Biochemist: The target is a YdhG-like domain-containing protein from the Bacteroidota/Chlorobiota group: MKKSENEGVQNFLEEIKLVDADKSNMLIEIRDIILNTFPKTKEKVMYGGLVFFLNDEMFSGLFLNKKHVTLEFSTGYLMEDPKKALEGKGKYRRHLKILTTEDILNKEVSFFVRQAV

The starting minibinder is: LFEAIIAVGEQYDPNNPEEFFRQLDRIEERVRREVGANTREGRRLLRAVRDARELLELRVPELAEDAAEEEEQ

In silico complex, binder last:
Amino acid sequence: MKKSENEGVQNFLEEIKLVDADKSNMLIEIRDIILNTFPKTKEKVMYGGLVFFLNDEMFSGLFLNKKHVTLEFSTGYLMEDPKKALEGKGKYRRHLKILTTEDILNKEVSFFVRQAV
Amino acid sequence: LFEAIIAVGEQYDPNNPEEFFRQLDRIEERVRREVGANTREGRRLLRAVRDARELLELRVPELAEDAAEEEEQ
């Protein structure tokens, strides 16, 4: 797990491991994909989850829900989605619901992350 | 003003989501009044308010859904 420059994020990451290890591991794996894809990403704890910025512009967020992890994209409406995996009815924002570790690959998280900026 | 937009999300309390919508509305009004909607900085700040409002709109239904499931158990 990559350490965060933001102390609040580092505390959040350590706290969620104590609550639900499986969902926390999924969130951390997706976080690593985001940080590896965009190494200059800044992260903050906002709205009860992690929100990711490049050049002071929000582009994605990660949230623990009771039964899944939500990965949202600020400009999801512009993304190629040939299998219609993205959810959301808003004007701009779309998201993926990740229920299992296998969903990270099966719903092609990396494919969407590469399009997020 | 940008820091104020960020602070809304950092201080978010899911038990009172309407207060945070009101905070974003007040920040947007300040941007239009003090910076202007048609300046480079104004457009940047209004985009940030839009992003924050949309994320808040996503989070409110998700958190209510989780709470309802807990009560059923």

All structures and outcomes here are computed predictions, not measurements.

Does E29R impair binding?

Structural biologist: No; predicted binding is left intact, and the parent stays. Neither glutamate nor arginine at this helix 2 position makes steady contact with the target.

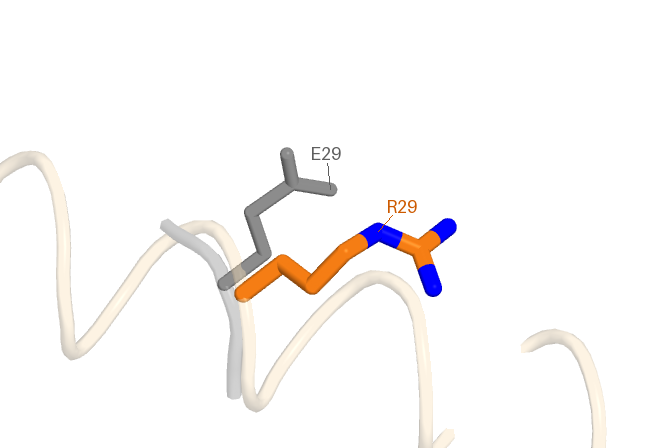
Close-up of E29R, with the old side chain gray and the new one orange; target residues, blue elsewhere, are too distant to draw. Throughout, dashed lines are the polar contacts of just the one model drawn; some don't hold up in repeat predictions, and the text doesn't count them.

Biochemist: Would R44H, R47K, L58W and D66T together be a gain or a loss?

Structural biologist: Neither one is predicted, so the parent stays. On helix 3, His44 rests against target Asp56, and Lys47 preserves the salt bridge to target Glu57. Trp58 reaches beyond target Glu72 to Phe63, Thr70 and His95, while Thr66 loses hold of target Asn65 and Lys66. Gains and losses may cancel.

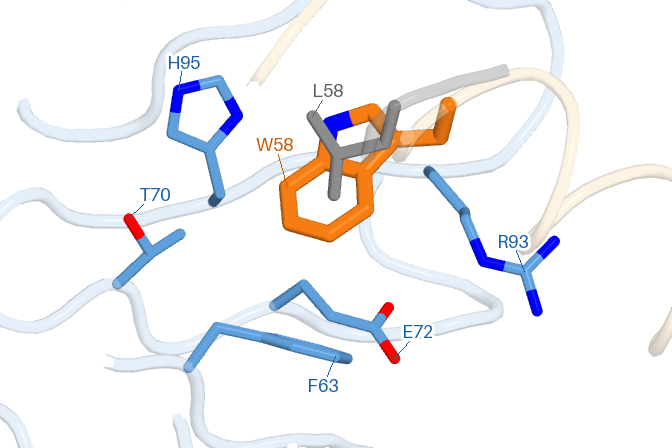
L58W with target Phe63, Thr70, Glu72, Arg93 and His95.

Biochemist: Does binding survive L55Y intact?

Structural biologist: No, it weakens in the prediction, and the design is dropped. Leu55, on helix 3, nestles among target Tyr47, Met58, Phe63, Glu72 and Arg93. Tyrosine adds a hydrogen bond to Glu72 but loses Met58, and binder Glu62 parts from target Thr70. The ring may be too bulky.

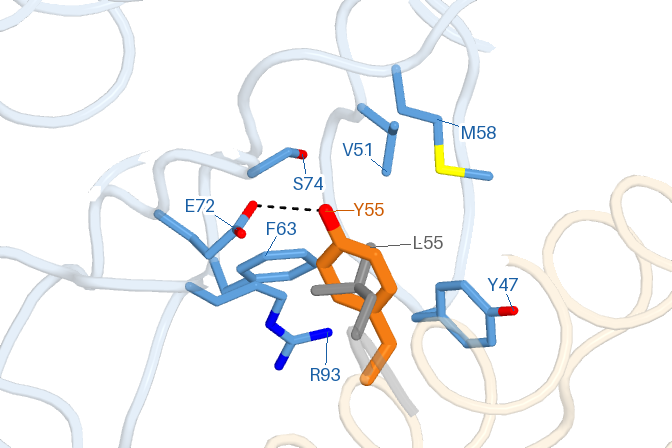
L55Y with target Tyr47, Met58, Phe63, Glu72 and Arg93.

Biochemist: What do E10I, R50H, D51Y and D66N do to binding?

Structural biologist: They weaken predicted binding greatly and are discarded. In the parent, Glu10 only grazes the target, Arg50 lies against target Tyr92, Asp51 has a backbone hydrogen bond with target Arg93, and Asp66 engages target Asn65 and Lys66. No reliable pose emerges, so I cannot assign blame.

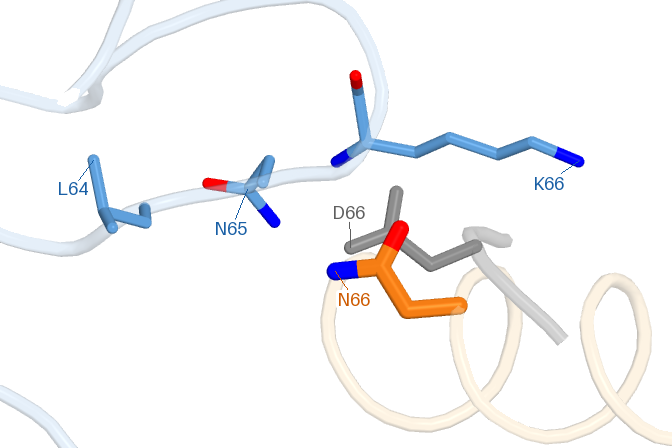
D66N laid onto the parent's pose, with target Leu64, Asn65 and Lys66.

Biochemist: Does A52G impair binding?

Structural biologist: No, it improves predicted binding, and this becomes the parent. Both residues merely brush target Tyr47, but neighboring binder Asp51 trades its backbone hydrogen bond with target Arg93 for a salt bridge. Removing the methyl may let helix 3 settle better.

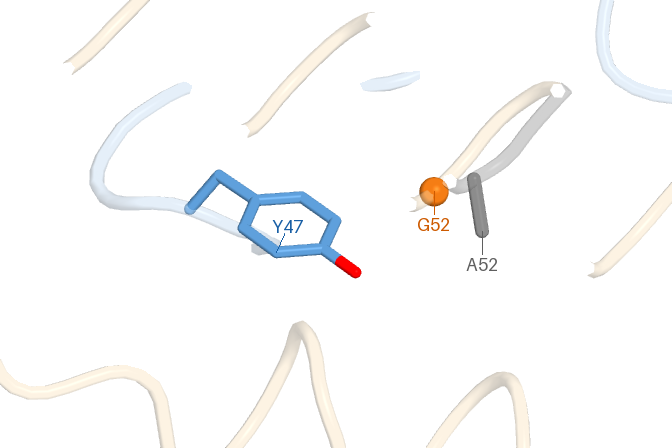
A52G with target Tyr47.

Biochemist: Would D66N alone be a gain or a loss?

Structural biologist: Neither one, by prediction, and the parent stands. Asparagine keeps the hydrogen bonds to target Asn65 and the Lys66 backbone, so the charge seems dispensable.

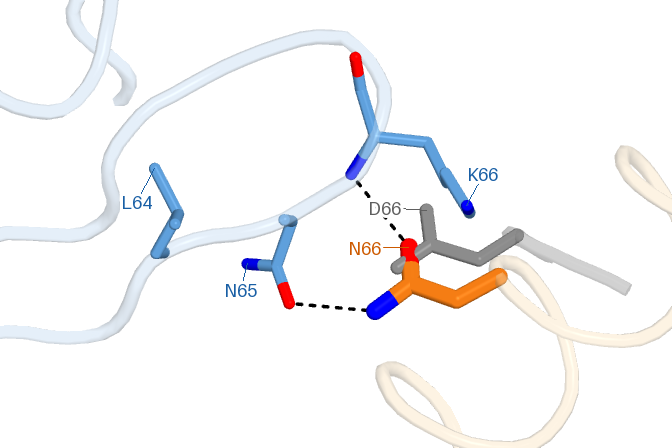
D66N with target Leu64, Asn65 and Lys66.

Biochemist: Does binding survive G9W intact?

Structural biologist: No, predicted binding weakens sharply, so glycine stays. Gly9, on helix 1, forms a backbone-to-backbone hydrogen bond with target Tyr47. Tryptophan keeps it and adds packing on target Met46, Tyr47, Phe53 and Met58. However, binder Ile6 loses Met46 and Phe53, and binder Phe2 loses target Asp56. The ring probably pries the helix's start away.

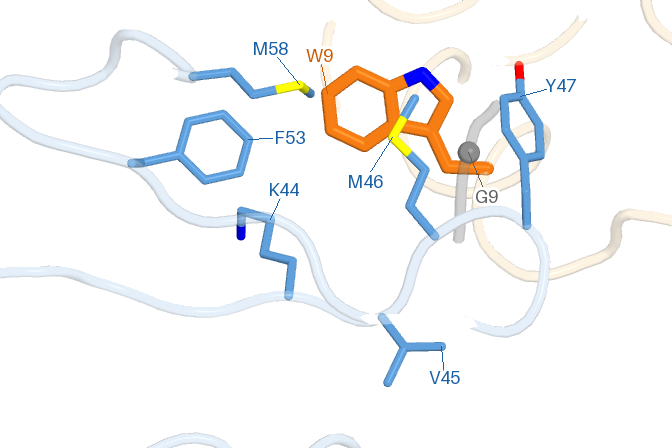
G9W with target Met46, Tyr47, Phe53 and Met58.

Biochemist: What does E62Q do to binding?

Structural biologist: Nothing notable; modelled binding holds steady, and the parent is kept. Like Glu62 on helix 3, the similarly sized glutamine hydrogen-bonds to target Asn65 and Thr70, though it no longer packs against Thr70.

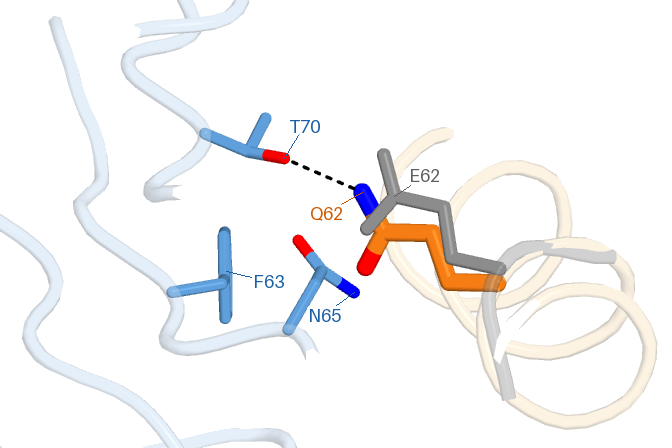
E62Q with target Phe63, Asn65 and Thr70.

Biochemist: Does V8Y impair binding?

Structural biologist: Yes, predicted binding is badly impaired, so valine remains. Val8, on helix 1, only skims target Tyr47, and tyrosine finds no lasting contact. The contacts don't explain so large a loss.

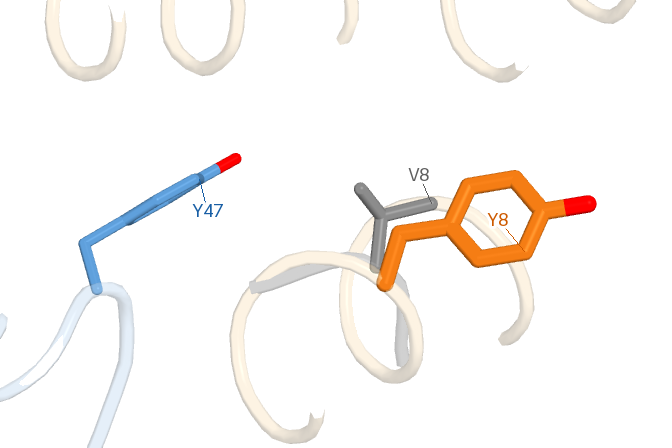
V8Y with target Tyr47.

Biochemist: Would E69L be a gain or a loss?

Structural biologist: A predicted gain, giving a new parent. Near the end of helix 3, leucine gives up a backbone hydrogen bond with target Lys66 but still lies against Lys66 and Lys67. Their long hydrocarbon stems may suit a nonpolar partner. Binder Arg59 also takes over from Asp66 in hydrogen-bonding to target Asn65.

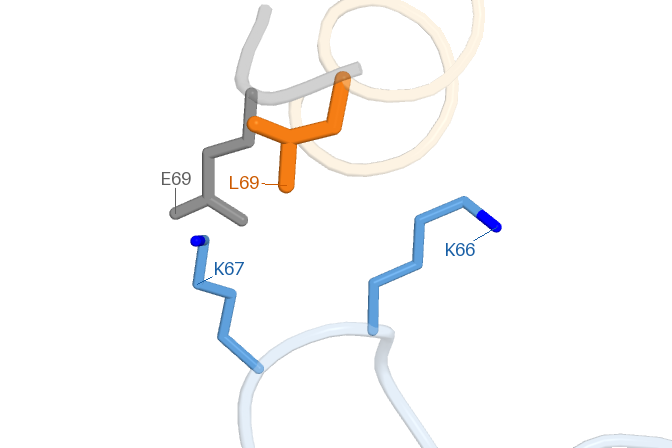
E69L with target Lys66 and Lys67.

Biochemist: Does binding survive F2W, A4L, D51N and A67L intact?

Structural biologist: Yes, and it improves in the prediction, so all four carry forward. The larger Trp2 ring adds target Phe53 to the existing Asp56 contact. Asn51 exchanges the salt bridge with target Arg93 for a hydrogen bond, while Leu4 and Leu67 have no steady target partners. No single replacement can take the credit.

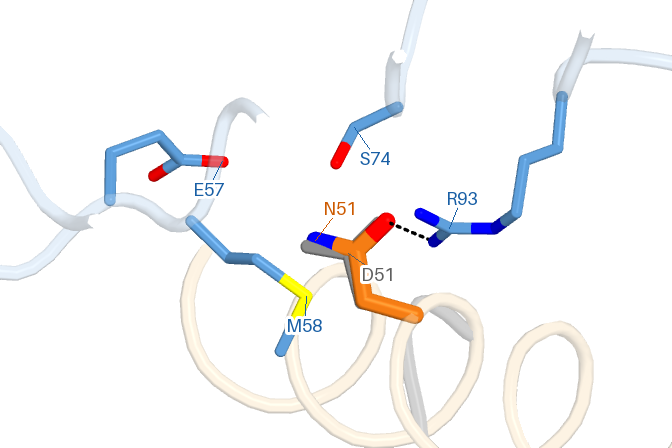
D51N with target Glu57, Met58, Ser74 and Arg93.

Biochemist: What do W2F, N51D, G52A and E70A do to binding?

Structural biologist: They weaken predicted binding severely, and the parent stays. Phe2 loses target Phe53, and Asp51 loses the side-chain hydrogen bond to target Arg93 without regaining a salt bridge. Ala52 still just brushes target Tyr47, and Ala70 scarcely reaches target Lys66, where glutamate packs. Three replacements undo accepted changes, but their shares are unclear.

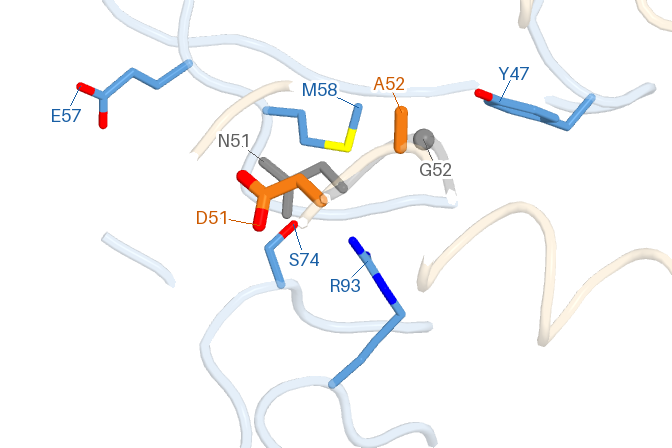
N51D and G52A with target Tyr47, Met58 and Arg93.

Biochemist: Does E62I impair binding?

Structural biologist: Yes, modelled binding is impaired, and glutamate is retained. Isoleucine packs against target Asn65 and Thr70, but its side chain cannot hydrogen-bond to them. Since glutamine is tolerated, those bonds probably matter more than charge.

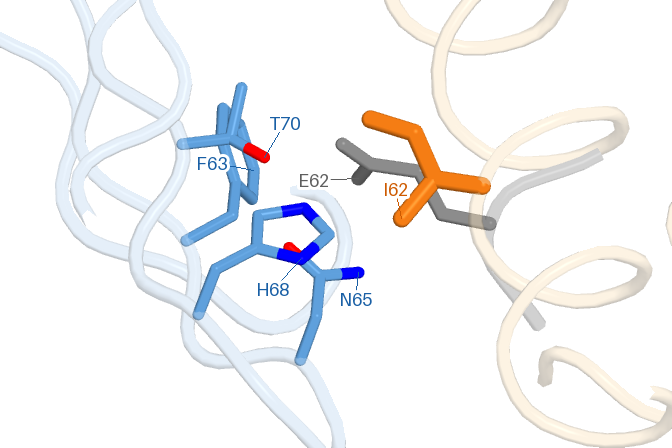
E62I with target Phe63, Asn65, His68 and Thr70.

Biochemist: Would L55A, L58V, E62W and Q73D be a gain or a loss?

Structural biologist: A large predicted loss, so none is kept, and the pose is too uncertain to read. In the parent, Leu55 and Leu58 cover target Phe63 and Glu72, Glu62 bonds to target Asn65 and Thr70, and Gln73 lies free. Shrinking both leucines while changing Glu62 plausibly removes too much support.

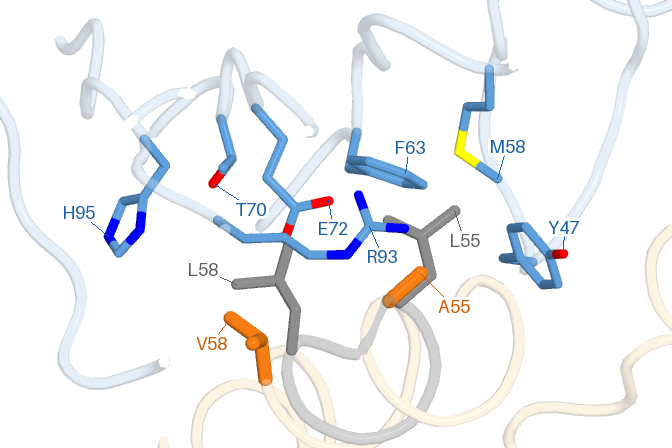
L55A and L58V with target Tyr47, Met58, Phe63, Glu72 and Arg93.

Biochemist: Does binding survive E54Q intact?

Structural biologist: No, it is predicted to weaken, and the parent remains. Glu54, on helix 3, packs against target Tyr92 and forms a salt bridge with target Arg93. Glutamine keeps a hydrogen bond to Arg93 but loses the charge pairing and Tyr92. Here the charge appears to matter.

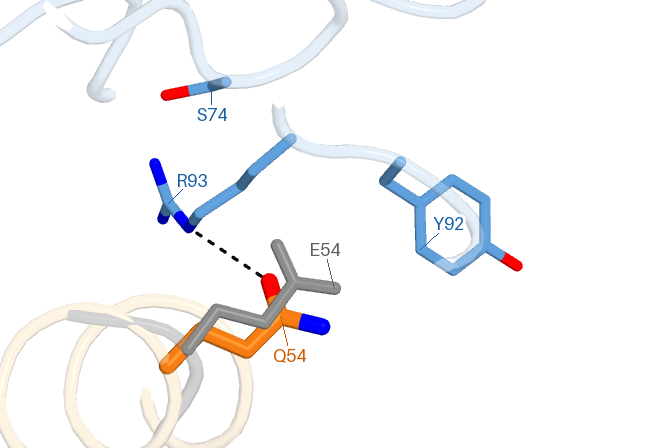
E54Q with target Ser74, Tyr92 and Arg93.

Biochemist: What do E54M, E62D, E70A and Q73N do to binding?

Structural biologist: They weaken computed binding greatly and are set aside. Met54 keeps the packing on target Tyr92 and Arg93 but cannot form the salt bridge. The shorter Asp62 loses target Asn65 and Thr70, Ala70 loses target Lys66, and position 73 stays free. Several of these losses could contribute.

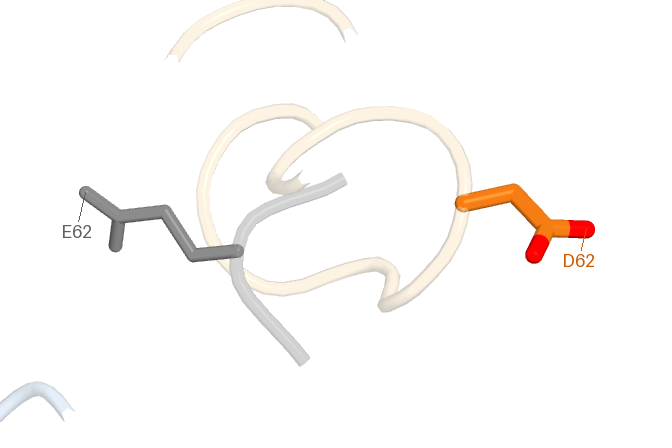
E62D with the parent laid onto the new pose, and no target residue near enough to draw.

Biochemist: Does G9I impair binding?

Structural biologist: Yes, heavily in the prediction, so glycine stays. No trustworthy pose results. Taken with tryptophan, this suggests that the close backbone approach to target Tyr47 leaves little room for bulk.

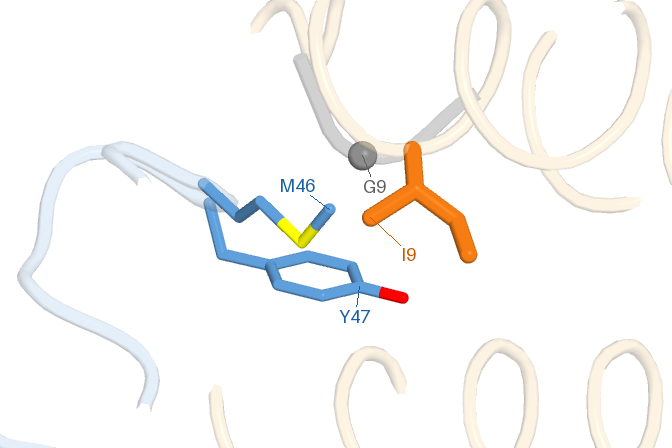
G9I with target Met46 and Tyr47.

Biochemist: Would L55Y be a gain or a loss in the current parent?

Structural biologist: A predicted loss, and leucine stays. This time tyrosine keeps all of leucine's partners, adds target Val51 and hydrogen-bonds to target Glu72. The contacts don't explain the decline, though crowding or burying a hydroxyl might.

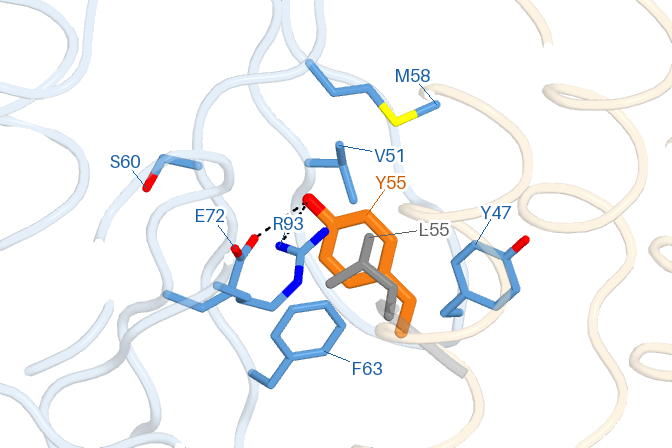
L55Y with target Tyr47, Val51, Met58, Phe63, Glu72 and Arg93.

Biochemist: Does binding survive L55Q, L58A, D66P and Q73R intact?

Structural biologist: No, predicted binding weakens drastically, and the parent stands. There is no dependable pose. Gln55 and Ala58 reduce the nonpolar surface available to target Phe63, and Pro66 could bend helix 3 beside target Asn65 and Lys66; position 73 has no steady contact in the parent. These effects cannot be separated.

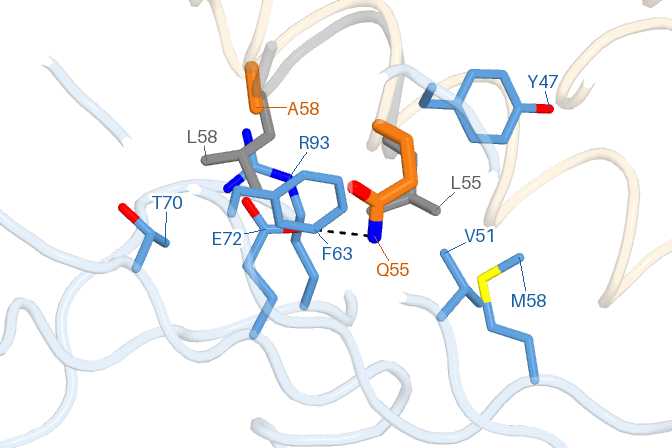
L55Q and L58A with target Tyr47, Met58, Phe63, Glu72 and Arg93.

Biochemist: Which design is best overall?

Structural biologist: The one carrying F2W, A4L, D51N, A52G, A67L and E69L, with a confidently modelled interface and far better predicted binding than the start: LWELIIAVGEQYDPNNPEEFFRQLDRIEERVRREVGANTREGRRLLRAVRNGRELLELRVPELAEDLALEEEQ

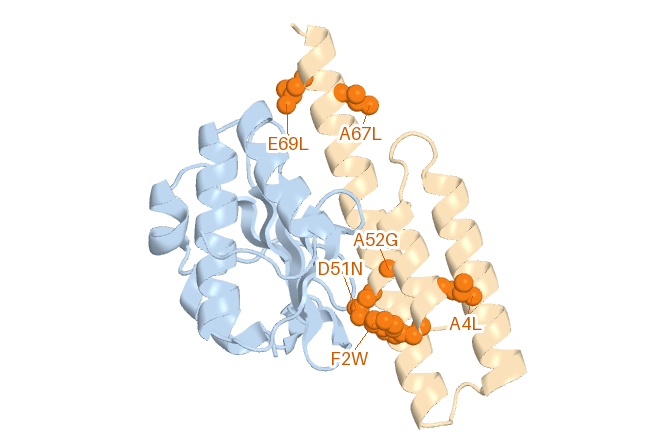
The final complex, with the target pale blue, the binder pale orange and the changed side chains as orange spheres.

Biochemist: What does this target want from a binder?

Structural biologist: On helix 1, the predictions favor Gly9 against the backbone of target Tyr47, with Ile6 and Trp2 over the patch around target Phe53. On helix 3, they favor Leu55 among target Tyr47, Met58 and Phe63, supported by Leu58, with glycine at 52 and leucine at 69 beside the target's lysines.

Among polar positions, they favor an acid at 54 for target Arg93 and a long hydrogen-bonding side chain at 62 for target Asn65 and Thr70. Binder Arg47, Asn51 and Arg59 add polar links to target Glu57, Arg93 and the Tyr47 backbone, respectively, though these, like Trp2, Ile6 and Leu58, are never tested alone.

The predictions disfavor bulk at 9, tyrosine at 8 or 55, loss of the charge at 54 and a nonpolar residue at 62. Extra contacts alone do not ensure better predicted binding.